The target is a DUF302 domain-containing protein from Betaproteobacteria, and the binder is a 93-residue helical minibinder. All structures and binding outcomes described here are computed rather than measured.

Target sequence: MRQRKESASFEALKAEAFIRGESTLSVVCDRPFDEVALQLEGSIVANDLGILQVHDFRRLLQAKGMSLEHNCRVYEVCNPRLTAQLIDIDPGLAHVLPCRISMHDQGGVTTVTTPMPSALMTEFSHAANVARLARTFEAGLQRVLRGLL

Starting design: DDDEDEKLRRRLKRILRKIKRVLKRRIEELAKSSFGDFFKFQILIGLRGSVERYLDALESSPSSNIIKIAADFVSSFLALNPDIKDEVDSEDD

Predicted starting complex, target first:
Amino acid sequence: MRQRKESASFEALKAEAFIRGESTLSVVCDRPFDEVALQLEGSIVANDLGILQVHDFRRLLQAKGMSLEHNCRVYEVCNPRLTAQLIDIDPGLAHVLPCRISMHDQGGVTTVTTPMPSALMTEFSHAANVARLARTFEAGLQRVLRGLL
Amino acid sequence: DDDEDEKLRRRLKRILRKIKRVLKRRIEELAKSSFGDFFKFQILIGLRGSVERYLDALESSPSSNIIKIAADFVSSFLALNPDIKDEVDSEDD
């Protein structure tokens, strides 16, 4: 049986992938930054997450007379129900909420990355149910990122 | 072809403008409330921002990929928000 990786072109395999790292979830897209950004916003909304803030660093720094060669953007996203539950259990988790999804481009490739709630939140809280709620939130973020493929 | 893409682009801009007007009214209604729905207010502001970015992209980019991306957003958003869809369907052009 032919494996999917071996039958695909090298460029296709290199360009687009979902990556589960040790502490991050990422997607690498062989598509322009502006297209991936719109698709990310649509995927966030489609998966019942809210965008609270958008930080466009290239635009912000250009307004101050500085240049960035690459696009760099951060979305602050929330799941209101999960956020309320997590803060109620341990208000110290406000240190790592809302979750941040970052994206940047380099060499015609757009990368979207978010810290894994299961890695991040359990470093700051050992309270009951935090690990479970972090995994629930992480599953939502994984659906958001996989929606870019 | 180019004529069909331009028709779809114009239709998507009309629908997105209607969505923007509905969101504006809901934001204004929440802003007048003395008993706040803080998360609803912030999420609506963020959603209006996304709609504005789609409109800007449709206006400034000739890319047919942008048209497809905007069409996917509009279709998915209205399916997930039937109350907004009803308001959009009743909205005058």

The binder docks through helices 2 and 3. On helix 2, Phe39 and Ile43 cover a patch around target Pro80, while Ser50 and Arg53 engage target Glu41. Helix 3 runs along the target helix spanning Glu35 to Ala46. All mutations are in the binder, and each variant is compared with the baseline, the best design so far.

## Variant 1

Glu28Asp, Arg48Leu and Leu80Lys together are predicted to tighten binding, and all are carried forward. Positions 28 and 48 make no steady target contact. On helix 3, Lys80 retains leucine's packing against target Ala46 and adds a salt bridge to target Asp48. That charge pairing is the likeliest cause, although it is not tested alone.

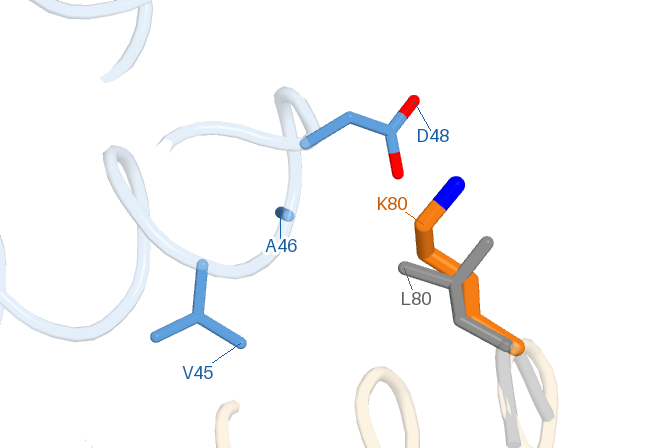
Leu80Lys (old side chain gray, new orange) beside target Val45, Ala46 and Asp48 (blue). In every panel, a dashed line is a polar contact in that particular model; the text goes by what most predictions agree on, which may be fewer bonds.

## Variant 2

With Ile69Pro, Ser76Ala and Phe77Val, all on helix 3, the design scores below the baseline. Ile69 covers target Glu35, Leu38 and Gln39, whereas proline reaches only Gln39. Ala76 settles against target Ala46, but Val77 only grazes target Val45, where phenylalanine packed. Reduced nonpolar coverage may explain the loss.

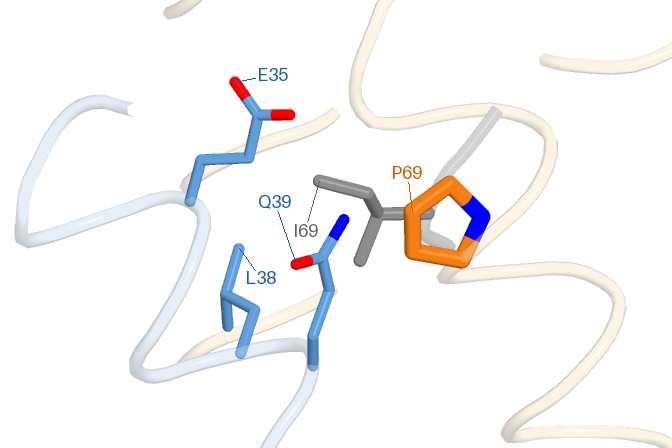
Ile69Pro with target Glu35, Leu38 and Gln39.

## Variant 3

Combining Phe39Tyr, Ile66Leu and Phe73Tyr weakens predicted binding. Tyr39 adds contact with target Leu52, and residue 66 shifts from target Glu35 to Leu38. Tyr73 keeps target Gly42 but loses Val45. Both new hydroxyls meet largely nonpolar surface, where shedding water may be costly.

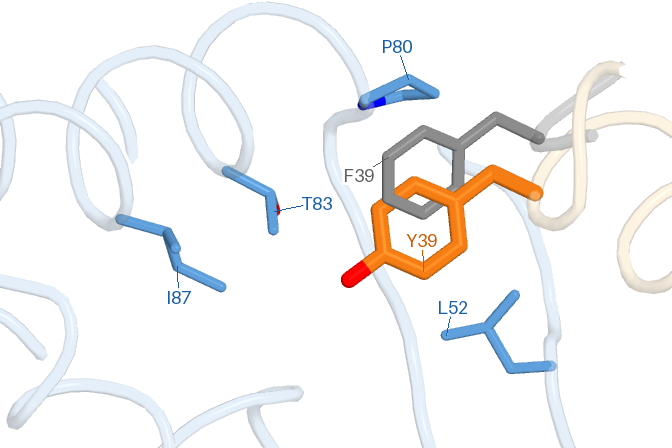
Phe39Tyr with target Leu52, Pro80, Thr83 and Ile87.

## Variant 4

The variant bearing Gln42His, Tyr54Arg and Ile69Ala scores far below the baseline. His42 remains peripheral. Arg54 preserves tyrosine's packing and backbone hydrogen bond at target Leu38, but not its bond to target Gly42. Ala69 scarcely reaches target Leu38 and Gln39, and binder Phe73 and Phe77 also lose contacts, suggesting that helix 3 sits less snugly.

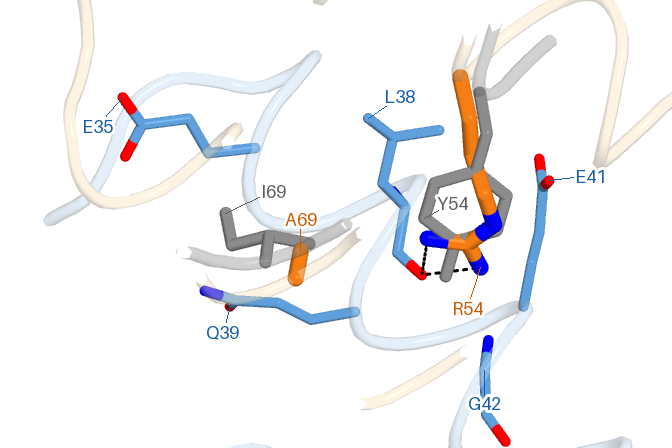
Tyr54Arg and Ile69Ala with target Glu35, Leu38, Gln39, Glu41 and Gly42.

## Variant 5

Gln42His, Ser50Arg and Ile66Arg give much weaker predicted binding. The complex cannot be modelled reliably, so the new contacts are unknown. Long arginines replace a serine hydrogen-bonded to target Glu41 and an isoleucine resting on target Glu35, and may be hard to accommodate.

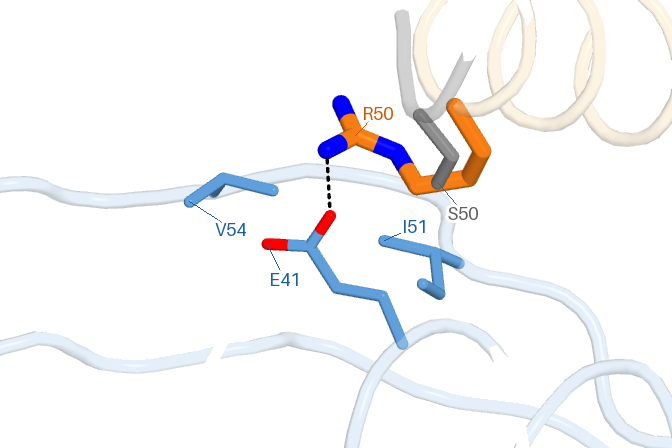
Ser50Arg with target Glu41, Ile51 and Val54.

## Variant 6

Introducing Gln42Phe, Arg53Ala and Ile69Pro drops the design far below the baseline. Its placement on the target is again uncertain. Alanine cannot maintain Arg53's salt bridge to target Glu41, a plausible but unconfirmed contributor.

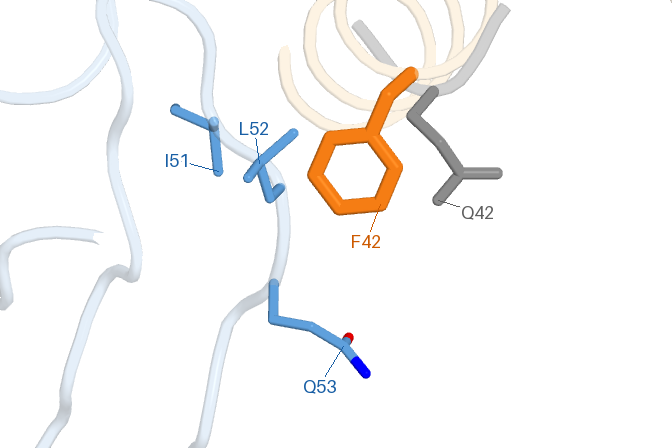
Gln42Phe, overlaid on the baseline pose, with target Ile51, Leu52 and Gln53.

## Variant 7

A design with Leu30Ile, Gly46Ile and Ser90Ala is predicted to bind much more weakly. Only position 46, on helix 2, meets the target. Isoleucine packs against target Ile51, which glycine only brushed, but binder Ile43 loses target Cys78 and Pro80, and binder Leu47 loses target Val45. The added bulk may prop the helix away.

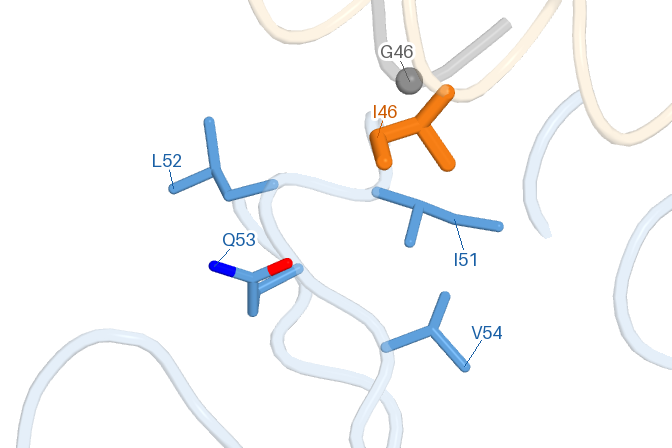
Gly46Ile with target Ile51, Leu52, Gln53 and Val54.

## Variant 8

Ile43Leu alone scores above the baseline and is retained. Leucine keeps target Gly50 and Pro80 but gives up Cys78, so added contact does not explain the gain. Its branch point, farther from the backbone, may better suit both the helix and this patch.

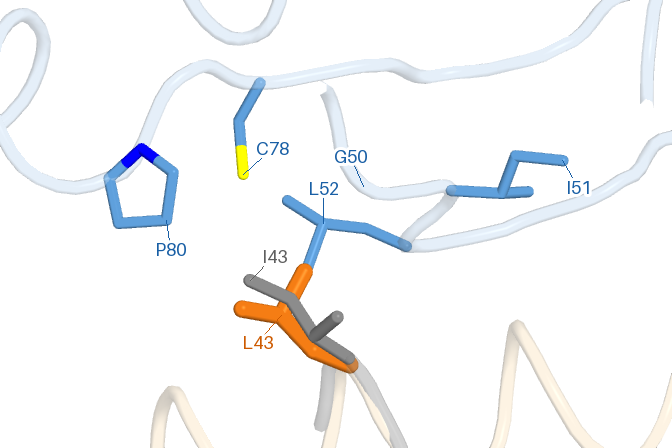
Ile43Leu with target Gly50, Ile51, Leu52, Cys78 and Pro80.

## Variant 9

Phe39Leu sharply weakens predicted binding. The baseline phenylalanine spans target Leu52 and Pro80, whereas leucine reaches only Pro80. Binder Leu43 picks up Leu52 without making good the loss, suggesting that this patch needs a broad aromatic face.

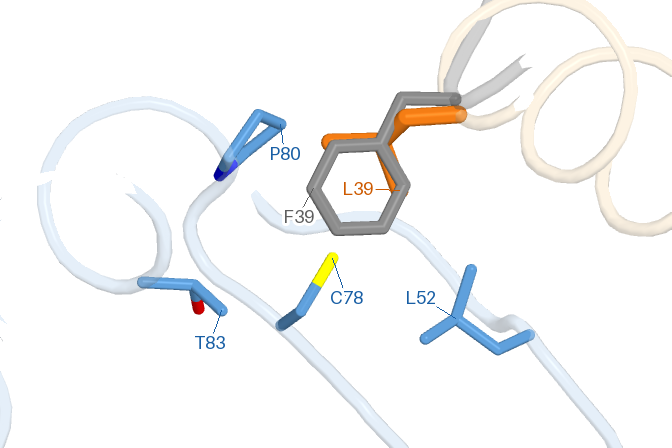
Phe39Leu with target Leu52, Cys78, Pro80 and Thr83.

## Variant 10

Together, Gln42Ser, Ser50Asn and Asn65Tyr score far below the baseline. Ser42 stays marginal. Asn50 touches target Glu41 without serine's hydrogen bond, and Tyr65, on helix 3, lies against target Arg31 and Glu35 without asparagine's bond to Glu35. Packing seems a poor substitute for hydrogen bonds to these carboxylates.

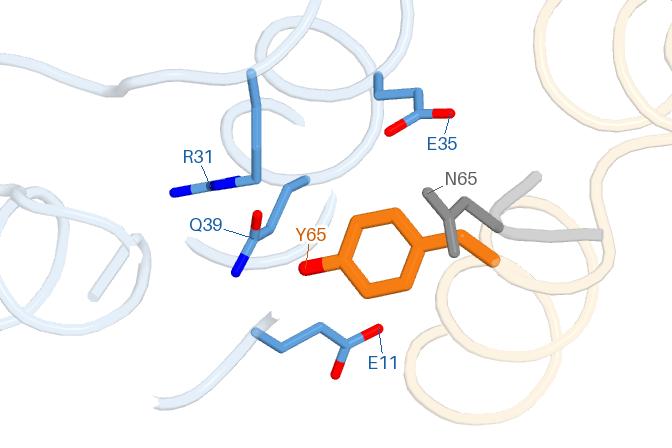
Asn65Tyr with target Glu11, Arg31, Glu35 and Gln39.

## Variant 11

Predicted binding is weaker with Gln42Phe, Tyr54Val and Phe77Ile. Phe42 gains packing against target Leu52 as binder Phe39 loses it. Val54 cannot donate tyrosine's hydrogen bonds to the backbone of target Leu38 and Gly42, and Ile77 loses target Val45. These losses probably outweigh the new packing.

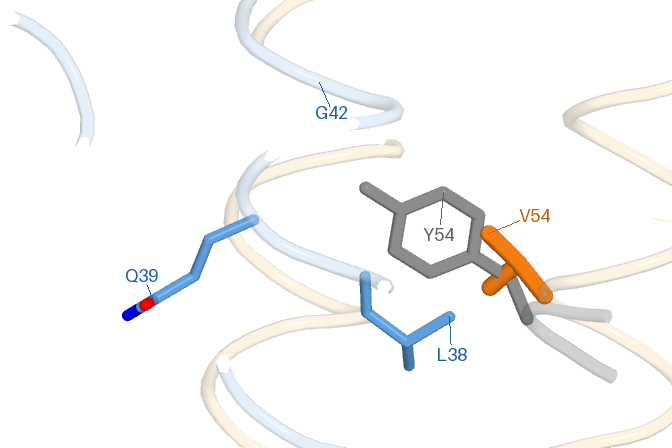
Tyr54Val with target Leu38, Gln39 and Gly42.

## Variant 12

Gln42Trp, Tyr54Met and Lys80Leu put the design far below the baseline. Trp42 likewise takes over target Leu52 from binder Phe39. Met54 packs against target Leu38 without hydrogen bonding, and Leu80 forfeits the salt bridge to target Asp48. Any of these changes could contribute.

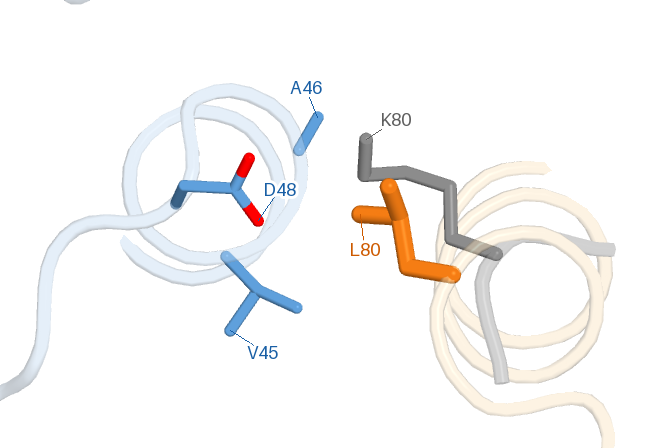
Lys80Leu with target Val45, Ala46 and Asp48.

## Variant 13

With Arg53Met, Asn65Gly and Ile66Leu, the binder is expected to bind much more weakly. No dependable docking emerges. Methionine removes a positive charge near target Arg73, but also the salt bridge to target Glu41, and glycine cannot replace Asn65's bond to target Glu35. Losing these polar anchors may be responsible.

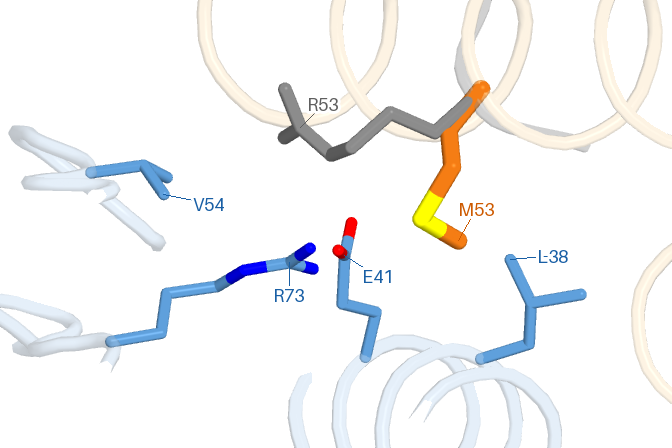
Arg53Met, overlaid on the baseline pose, with target Leu38, Glu41, Val54 and Arg73.

## Variant 14

Phe35Asn with Tyr54Gln scores above the baseline, and both are kept. Loop position 35 has no steady target contact. Gln54 retains the packing and backbone hydrogen bond at target Leu38 while losing the bond to target Gly42. Binder Ala57, Phe73 and Ser76 gain packing as some other contacts lapse. The slimmer amide may let the helices reseat, though its effect is not isolated.

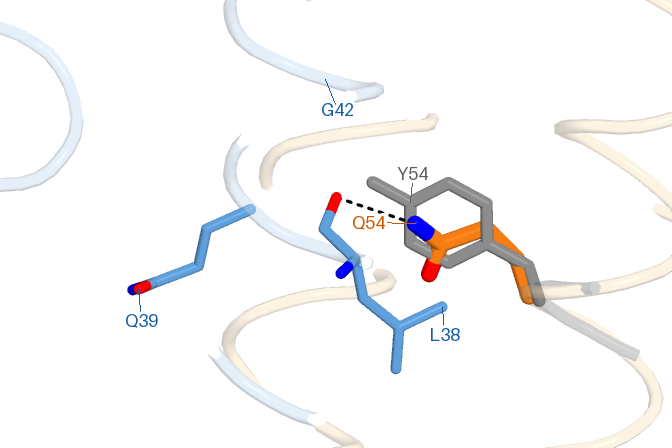
Tyr54Gln with target Leu38, Gln39 and Gly42.

## Variant 15

Ser60Lys, Ile69Pro and Leu78Asn leave predicted binding about unchanged, and the baseline stands. Positions 60 and 78 do not engage the target. Pro69 loses target Glu35 but holds Leu38 and Gln39, and binder Ile66 gains Leu38. Proline, usually disruptive in a helix, appears tolerable here, perhaps because Leu38 stays covered.

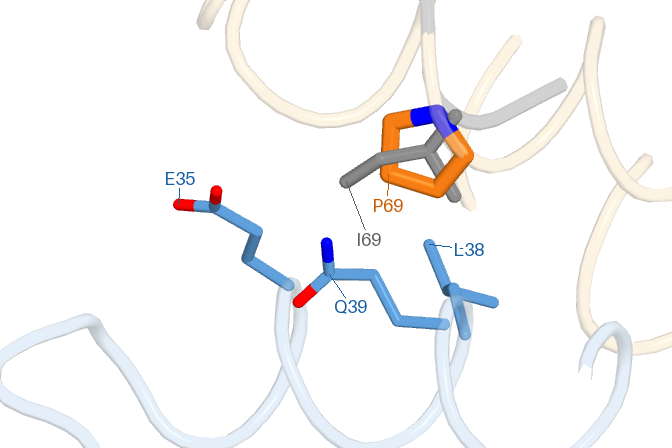
Ile69Pro with target Glu35, Leu38 and Gln39.

## Variant 16

On its own, Ser50Arg scores far below the baseline. Arginine spreads over target Glu41, Val45 and Ile51, but loses serine's hydrogen bond to Glu41 and forms no salt bridge there. Binder Gln54 also loses its bond to target Leu38. The site appears too tight for a long side chain, even one of complementary charge.

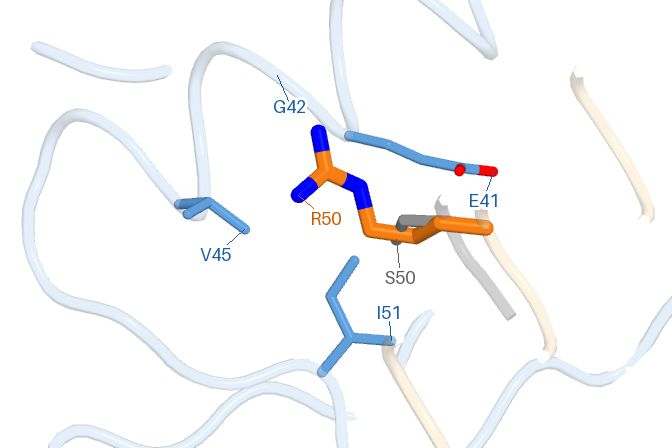
Ser50Arg with target Glu41, Gly42, Val45 and Ile51.

## Variant 17

The pair Phe39Tyr and Phe77Tyr is predicted to bind much more weakly. Tyr39 still contacts target Leu52, Cys78 and Pro80, and residue 77 still only skims target Val45. Some packing by binder Ala57 and Lys80 is lost, but the contacts explain little. Hydroxyls beside nonpolar surface may again be costly.

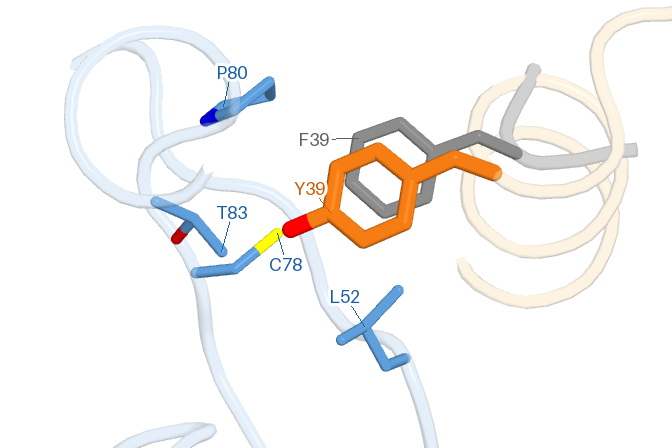
Phe39Tyr with target Leu52, Cys78, Pro80 and Thr83.

## Variant 18

Ser50Glu, Ala57Val and Phe77Leu score far below the baseline. Val57 and Leu77 keep much the same contacts as their predecessors. Glu50 replaces the hydrogen bond to target Glu41 with a nearby like charge, and binder Gln54 and Asn65 lose their hydrogen bonds too. Repulsion and crowding are the probable causes.

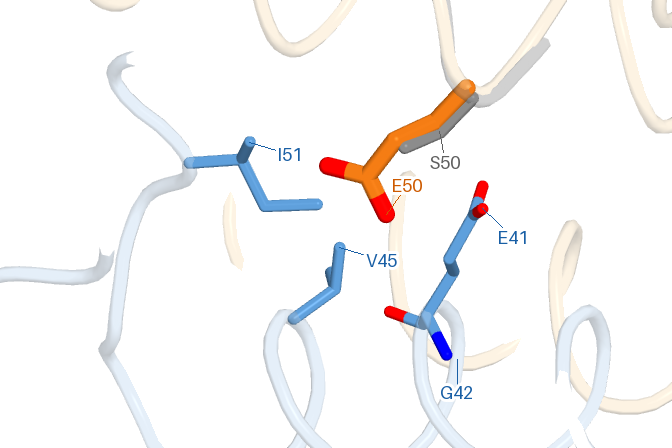
Ser50Glu with target Glu41, Gly42, Val45 and Ile51.

## Final design

Variant 14 is the best overall, carrying Glu28Asp, Phe35Asn, Ile43Leu, Arg48Leu, Tyr54Gln and Leu80Lys. It is predicted to bind far more tightly than the starting design, with a confidently modelled interface.

Final sequence: DDDEDEKLRRRLKRILRKIKRVLKRRIDELAKSSNGDFFKFQLLIGLLGSVERQLDALESSPSSNIIKIAADFVSSFLAKNPDIKDEVDSEDD

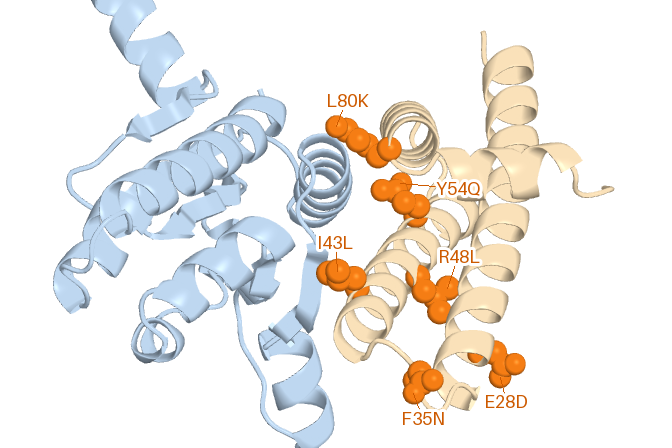
The final complex, with the target pale blue, the binder pale orange and side chains that differ from the start as orange spheres.

On binder helix 2, the predictions favor phenylalanine at 39 over target Leu52, Cys78 and Pro80, leucine at 43 against target Gly50, and a small serine at 50 hydrogen-bonded to target Glu41. Single mutations support these choices.

Combined mutations, which are less conclusive, favor keeping Arg53 paired with target Glu41 and a compact donor such as Gln54 at the backbone of target Leu38. On helix 3, they favor Asn65 bonded to target Glu35, nonpolar coverage of target Leu38 from position 69, Phe73 over target Gly42, and Lys80 paired with target Asp48.

The predictions argue against larger or charged residues at binder position 50 and against shrinking Phe39. More tentatively, they disfavor bulk at 46, tyrosine in place of the interface phenylalanines, and trading hydrogen bonds or salt bridges for packing alone.